The starting design is a nanobody of 117 residues, modelled against an HMA domain-containing protein from Bacillota.

Target sequence: MADLVATSLKVYGMRDAAAAQRAYDALRQIDGVQQISMNVTLRRINVTHTPRRGITQELVAALRSLGFYAQQKG

Starting nanobody: QVQLQESGGGLVQPGGSLRLSCAASGFTSSINSMRWYRQAPGEEREFVAFIYVDIDIPNYADSVKGRFTISRDNGKNTLYLQMNSLKPEDTAVYFCVASLPGYGKSWGQGTQVTVSS

Folding the sequences together gives this model.
């Protein structure tokens, strides 16, 4: 098992359960993503993933392509 | 099930162009998104570009923006990567990946791109 790291995202636009599900599904499509923890009230998504070049940019781009505002926080 | 076959790789001089193809077969109507990744010898795999099947808006890694273009044919069964202004650092095996229901993925075998004088 490769080492896993966590990326924290601030995400706006998850206005209801359907939007939150779309965000979840988009992130799960990305190679190396192992676990996703969402707090819609705090507008946070924590992604546990393999350390792969460009994966953080890929996570953010996946959400922005669907119309969410997304920013890496940590 | 979905099978992917890449083609179009080769040897090219810096500043040159190549067009990669990824032909999908099988239950292609099940594909949610398609991506290009690349991997140079001794390095980890790197994101290049992706597109969602139902949204025809391309996305790119910063390192390739303005030089590479991802697209799909009219039948939506072939994914392309047009690579212009190639640099030695673009040398890698390029992989096409399809995302499927249940978060499954299908990978192509890869195609070699070598940019050298």
């Amino acid at each position: 098992m490769a080492d896993l790291v966590a990326t924290s995202l601030k995400v706006y636009g998850m206005r209801d359960a359907a939007a939150a599900q779309r965000a979840y599904d988009a992130l799960r499509q990305i190679d190396g993503v192992q676990q996703i923890s969402m707090n819609v009230t705090l507008r946070r998504i924590n992604v546990t993933h393999t350390p792969r070049r460009g994966i953080t940019q890929e996570l953010v781009a996946a959400l922005r392509s669907l119309g969410f505002y997304a920013q890496q926080k940590g | 099930q979905v099978q992917l076959q890449e083609s179009g790789g080769g040897l090219v001089q810096p500043g040159g162009s190549l067009r990669l193809s990824c032909a999908a077969s099988g239950f292609t109507s099940s594909i949610n998104s398609m991506r290009w990744y690349r991997q140079a010898p001794g390095e980890e795999r790197e994101f290049v570009a992706f597109i969602y099947v139902d949204i025809d808006i391309p996305n790119y890694a910063d390192s390739v923006k303005g030089r590479f273009t991802i697209s799909r044919d009219n039948g939506k069964n072939t994914l392309y990567l047009q690579m212009n202004s190639l640099k030695p650092e673009d040398t890698a095996v390029y992989f096409c990946v399809a995302s499927l229901p249940g978060y499954g993925k299908s990978w192509g075998q890869g195609t070699q791109v070598t940019v050298s004088s």

All structures and binding effects described here come from computation, and none is an experimental finding. Residues are numbered sequentially along each chain, not by an antibody scheme.

The nanobody lies across two target helices and their neighboring loops. On one helix, its CDR3 residues Tyr103 and Lys105 meet the stretch from target Tyr24 to Gln29. On the other, CDR2 residues Phe50 and Tyr52 cover the patch from target Ala61 to Leu66, while Arg35 of CDR1 pairs with target Glu58. The framework also takes part, with salt bridges from binder Glu43 to target Arg53 and from binder Arg45 to target Asp31. This design is the current lead to begin with, and each mutant is made from, and compared with, the lead of the moment.

## Asn32 to Leu with Ser99 to Gln

The first mutant changes Asn32 to Leu in CDR1 and Ser99 to Gln in CDR3, and predicted affinity falls. In the current lead, Asn32 grazes target Gln29, while Ser99 rests against that residue and hydrogen-bonds to its backbone. The mutant cannot be placed reliably on the target. A longer glutamine may crowd Gln29, or leucine may suit this polar spot poorly, but the paired edits cannot be judged separately. Both are dropped.

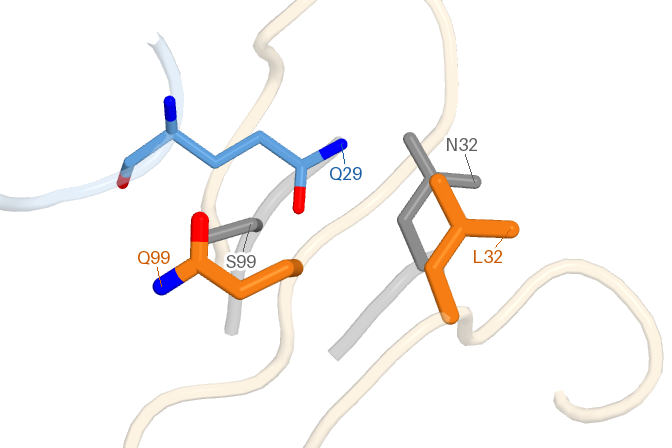
Ser99 to Gln and Asn32 to Leu near target Gln29, with old side chains in gray, new ones in orange and target residues in blue. Each close-up shows one of several predicted models, with close polar atoms joined by dashes; some don't hold up in repeat predictions, and the text doesn't count them.

## Lys105 to Arg

With Lys105 changed to Arg in CDR3, predicted affinity is about the same. Lysine hydrogen-bonds to the backbone of target Arg28 and leans on Gln29. Arginine keeps that bond but lies against target Asp31 instead, forming a salt bridge. An added charge pair need not be a net gain, perhaps because binder Arg45 already engages Asp31. The lead is unchanged.

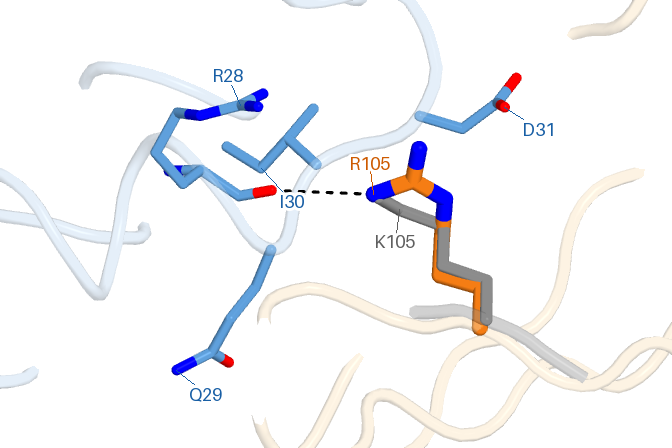
Lys105 to Arg beside target residues Arg28 to Asp31.

## Ile55 to Asn with Lys105 to Arg

Changing Ile55 to Asn in CDR2, together with Lys105 to Arg, gives a mutant that is predicted to bind more tightly. Isoleucine only brushes target Ser65 and Leu66, whereas the asparagine amide hydrogen-bonds to the backbone of Ser65. Arg105 again bridges to target Asp31. Since arginine alone makes little difference, the gain probably comes from Asn55, although the two could cooperate. Both edits enter the current lead.

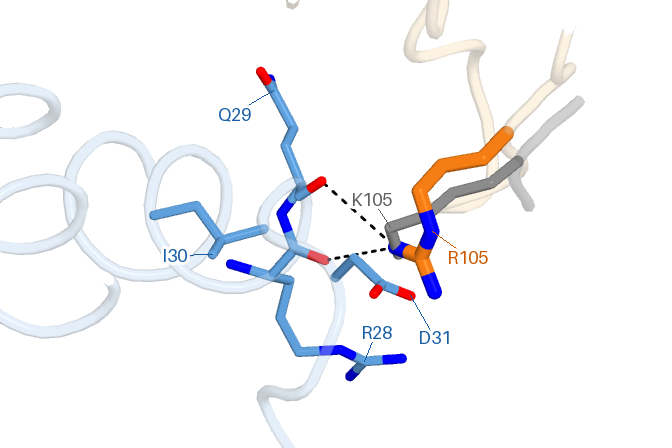
Lys105 to Arg, one of this mutant's two edits, beside target residues Arg28 to Asp31.

## Phe50 to Leu

Phe50 to Leu, in CDR2, sends predicted affinity sharply lower. The phenyl ring lies on target Glu58, Ala61 and Ala62, and with leucine the model finds no dependable binding pose. Alanines leave a shallow surface on a helix, which a flat ring can plausibly cover better than a smaller, branched side chain. Phe50 stays.

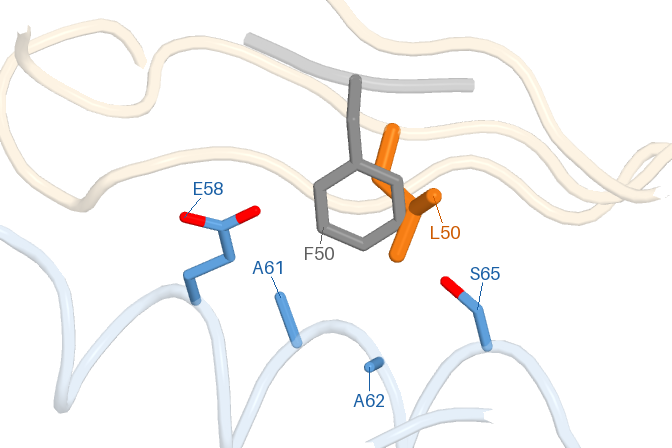
Phe50 to Leu facing target Glu58, Ala61, Ala62 and Ser65.

## Arg35 to Lys with Ile57 to Thr

This mutant combines Arg35 to Lys in CDR1 with Ile57 to Thr in CDR2, and it is far less likely to bind, by the model. Arg35 forms a salt bridge with target Glu58, and Ile57 has only a glancing contact with target Ser65. The mutant's position on the target is uncertain. Lysine keeps the charge but lacks arginine's reach and forked hydrogen-bonding group, which could matter here, though the threonine may be just as responsible. Neither edit is kept.

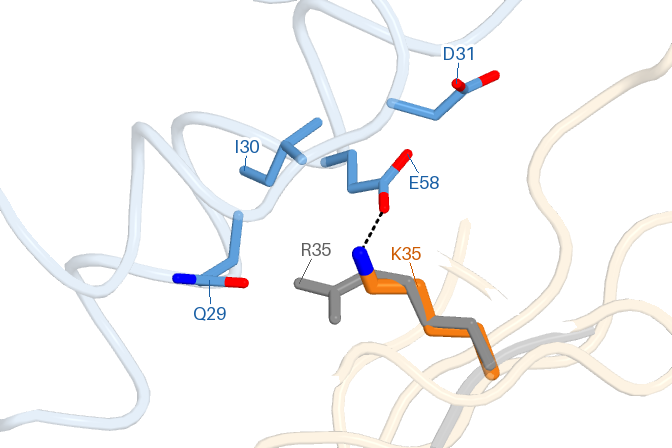
Arg35 to Lys near target Gln29, Ile30, Asp31 and Glu58.

## Phe50 to Trp

When Phe50 in CDR2 becomes Trp, predicted affinity falls steeply. The packing against target Glu58, Ala61 and Ala62 gives way to no trustworthy pose at all. Tryptophan is aromatic but bulkier, so, taken with leucine, it suggests that this site selects for size and shape as well as hydrophobicity. The lead retains phenylalanine.

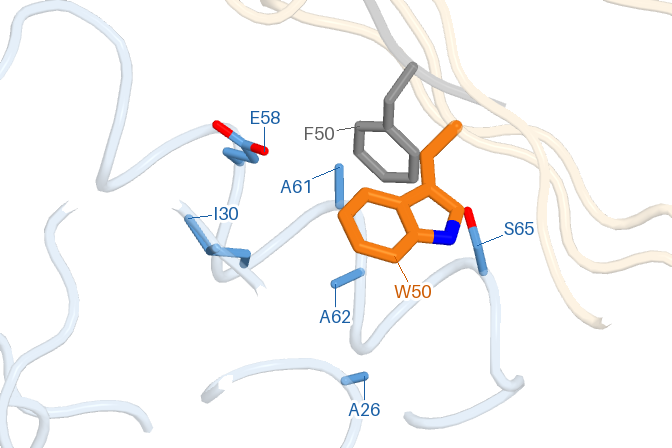
Phe50 to Trp among target residues including Ile30, Glu58, Ala61 and Ala62.

## Asn55 to Thr

The CDR2 edit Asn55 to Thr yields a mutant predicted to bind more weakly. Threonine makes no consistent target contact, so the hydrogen bond to the Ser65 backbone disappears, as does the bond from binder Asn59 to Ser65. Like the original isoleucine, threonine branches close to the main chain, and its hydroxyl probably cannot reach as far as asparagine's amide. Asn55 stays.

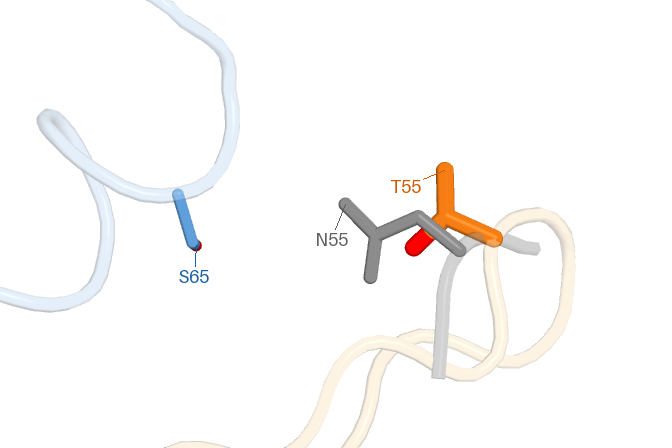
Asn55 to Thr next to target Ser65.

## Asn32 to Thr

Asn32 to Thr, in CDR1, leaves predicted affinity essentially unchanged. Both side chains just skim target Gln29, so this position appears to accept either small polar residue. Elsewhere, binder Arg105 loses its hydrogen bond to the backbone of target Arg28, at no evident cost. The edit is not carried forward.

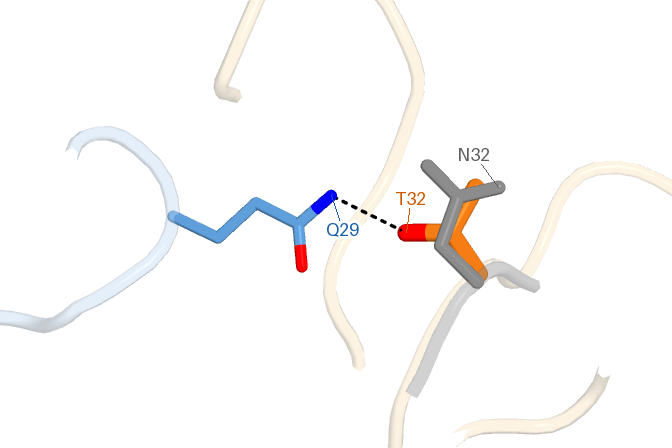
Asn32 to Thr next to target Gln29.

## Ile57 to Asn with Arg105 to Asn

Predicted affinity is lower after changing Ile57 to Asn in CDR2 and Arg105 to Asn in CDR3. Position 57 remains in faint contact with target Ser65. The shorter, neutral Asn105 hydrogen-bonds to the backbone of target Gln29, but gives up the bond to Arg28 and both the packing and salt bridge with Asp31.

Nearby, binder Tyr37 parts from target Arg52 and binder Glu46 from target Arg53, while Asn32 gains a bond to target Gln29 and Phe50 reaches target Ser65. A looser hold on the target's loops may explain the decline, but it cannot be assigned to either edit. Both are discarded.

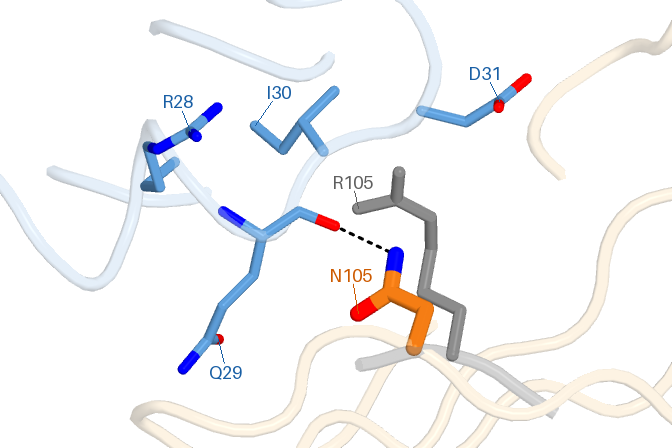
Arg105 to Asn beside target residues Arg28 to Asp31.

## Tyr103 to Ile

Replacing Tyr103 with Ile in CDR3 makes the nanobody less likely to bind, by the model. Tyrosine lies along target Tyr24, Asp25 and Arg28 and hydrogen-bonds to Asp25. Isoleucine, shorter and without a hydroxyl, keeps no lasting hold on the target. Binder Phe47 also stops packing on target Gly54, and Arg105 on target Asp31. New contacts from binder Asn32, Tyr37 and Phe50 apparently fail to compensate, and Tyr103 stays.

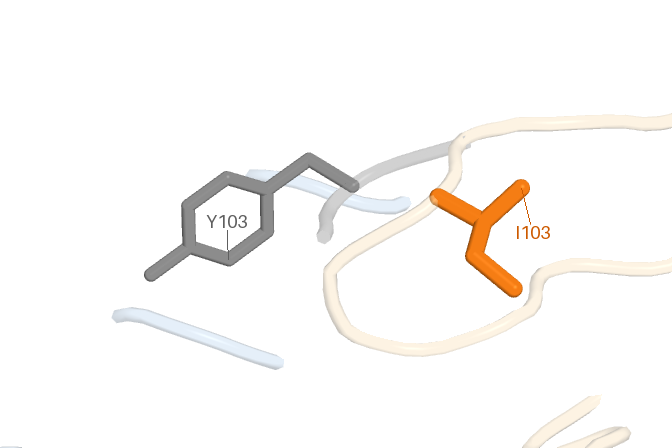
Tyr103 to Ile, with the old binder laid onto the new pose and no target residue near enough to draw.

## Tyr52 to His

For Tyr52 to His, in CDR2, predicted affinity is much lower. Tyrosine packs against target Ala62, Ser65 and Leu66 and hydrogen-bonds to the Ala62 backbone. The histidine mutant has no well-defined pose. Its smaller, more polar ring probably cannot both cover this largely nonpolar patch and reach the backbone. The edit is dropped.

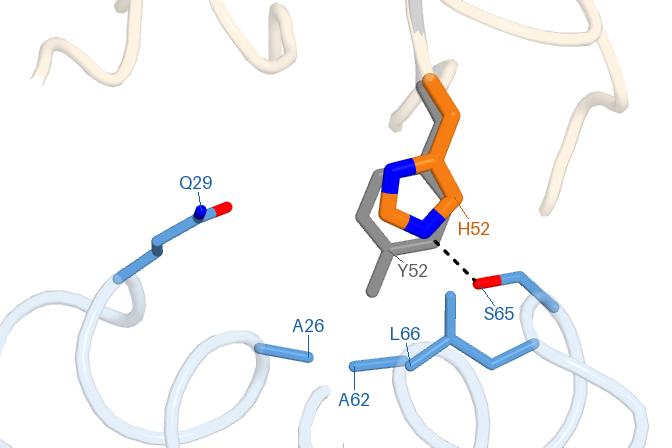
Tyr52 to His near target residues including Ala62, Ser65 and Leu66.

## Ser33 to Ala

With Ser33 changed to Ala in CDR1, predicted affinity rises. Serine hydrogen-bonds to target Gln29, and alanine has no persistent target contact. Binder Phe47 gains packing on target Gln57, while Tyr37 loses its packing on target Asp31 and its bond to Arg52, and Ser99 eases away from target Gln29. These contacts do not readily explain the gain. One possibility is that the serine's bond does not repay the cost of taking its hydroxyl out of water. Ala33 joins the current lead.

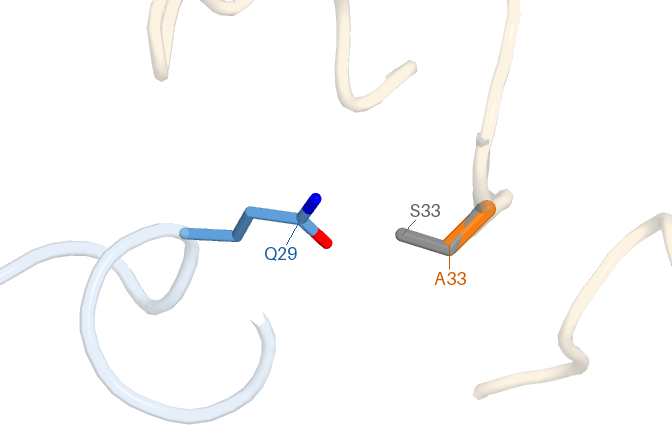
Ser33 to Ala next to target Gln29.

## Ile57 to Gly

The mutant carrying Ile57 to Gly in CDR2 is predicted to bind far more weakly. The model no longer settles on a pose, even though isoleucine hardly meets target Ser65. So slight a contact cannot account for the result. Glycine may instead loosen the loop that presents binder Tyr52 and Asn55. Ile57 stays.

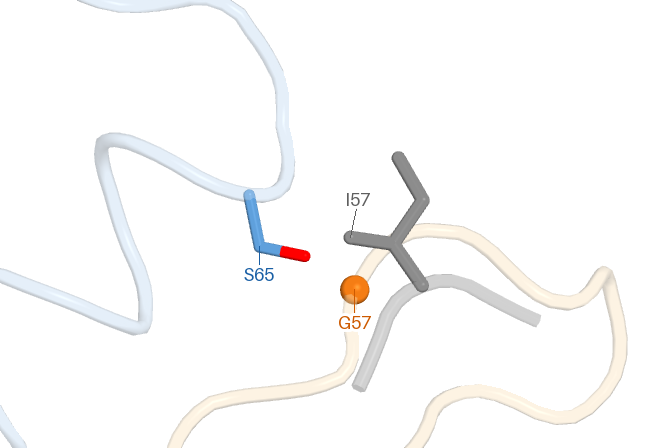
Ile57 to Gly near target Ser65, with the mutant laid onto the earlier design's pose.

## Tyr52 to Ile

Changing Tyr52 to Ile in CDR2 brings a large fall in predicted affinity. No convincing pose remains in place of tyrosine's contacts with target Ala62, Ser65 and Leu66. Isoleucine is hydrophobic but has no ring or hydroxyl. With histidine also disfavored, the site seems to need tyrosine's combination of length, flat surface and hydrogen bonding. The lead keeps Tyr52.

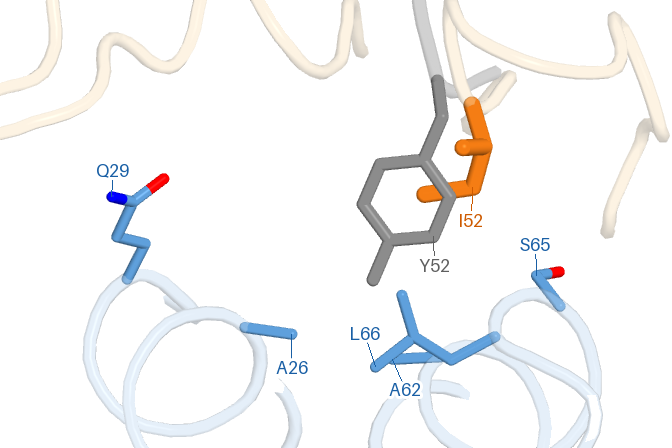
Tyr52 to Ile near target residues including Ala62, Ser65 and Leu66.

## Phe50 to Val with Arg105 to Asp

Pairing Phe50 to Val in CDR2 with Arg105 to Asp in CDR3 makes binding much less likely, by the model. In the lead, Phe50 covers target Glu58, Ala61 and Ala62, while Arg105 bridges to target Asp31 and now bonds to the Gln29 backbone. The mutant cannot be positioned with confidence. Valine probably leaves a gap, and aspartate would bring a like charge toward Asp31. Either could be enough, and neither is kept.

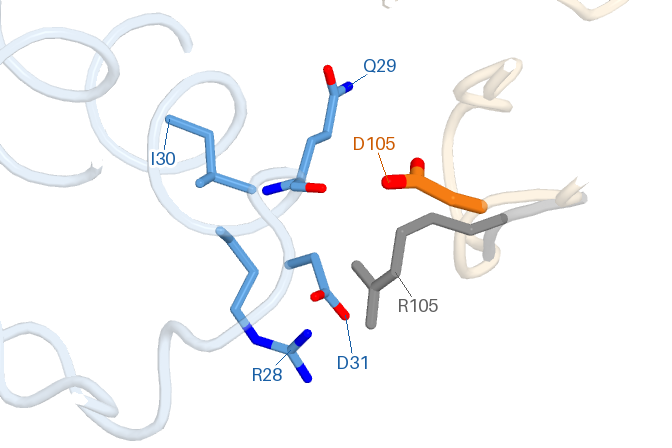
Arg105 to Asp beside target residues Arg28 to Asp31, with the mutant laid onto the earlier design's pose.

## Arg35 to Ile with Ser99 to Gly

After Arg35 to Ile in CDR1 and Ser99 to Gly in CDR3, predicted affinity is far lower. Arg35 pairs with target Glu58, Ser99 only grazes target Gln29, and the mutant has no reliable pose. Isoleucine cannot form the salt bridge, and glycine could make CDR3 more flexible, so the cause remains open. Both edits are dropped.

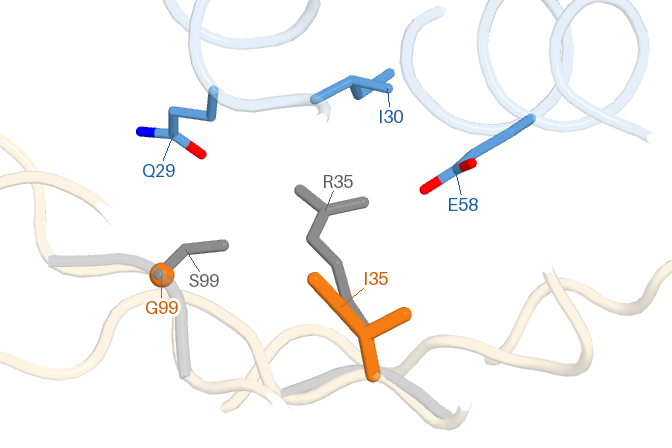
Arg35 to Ile and Ser99 to Gly near target Gln29, Ile30 and Glu58, with the mutant laid onto the earlier design's pose.

## The final design and its target

The best design overall carries Ser33 to Ala, Ile55 to Asn and Lys105 to Arg. Its predicted affinity is much higher than that of the start, and its interface is modelled with moderate confidence.

Final nanobody: QVQLQESGGGLVQPGGSLRLSCAASGFTSSINAMRWYRQAPGEEREFVAFIYVDNDIPNYADSVKGRFTISRDNGKNTLYLQMNSLKPEDTAVYFCVASLPGYGRSWGQGTQVTVSS

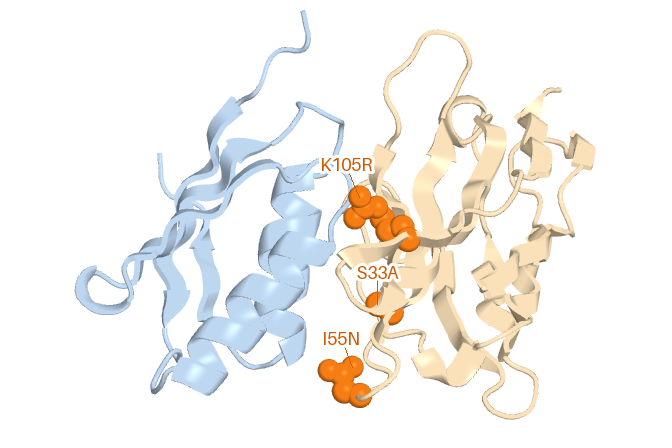
The whole final complex, with the target in pale blue, the binder in pale orange and the side chains that differ from the start as orange spheres.

The predictions favor aromatic side chains of a particular shape on the target's helices: Phe50 over target Glu58, Ala61 and Ala62, Tyr52 against Ala62, Ser65 and Leu66, and Tyr103 beside Asp25 and Arg28. They also favor an amide at binder position 55 that reaches the target's Ser65 backbone, alanine over serine at 33, and Ile57 left in place.

Positive charges face the target's acidic residues. Arg35 pairs with target Glu58, though it is never edited alone, and Arg105 pairs with target Asp31, though lysine does about as well in the starting design. The framework, unedited throughout, holds the target's loops through Tyr37, Glu43, Arg45, Phe47 and Trp107.

By the model, the things to avoid are resizing the aromatic side chains, putting glycine at 57 and, less certainly, giving up Arg35 or the positive charge at 105. Contacts alone are an unreliable guide at this site, where predicted affinity can stay level with an added salt bridge and rise with a hydrogen bond removed.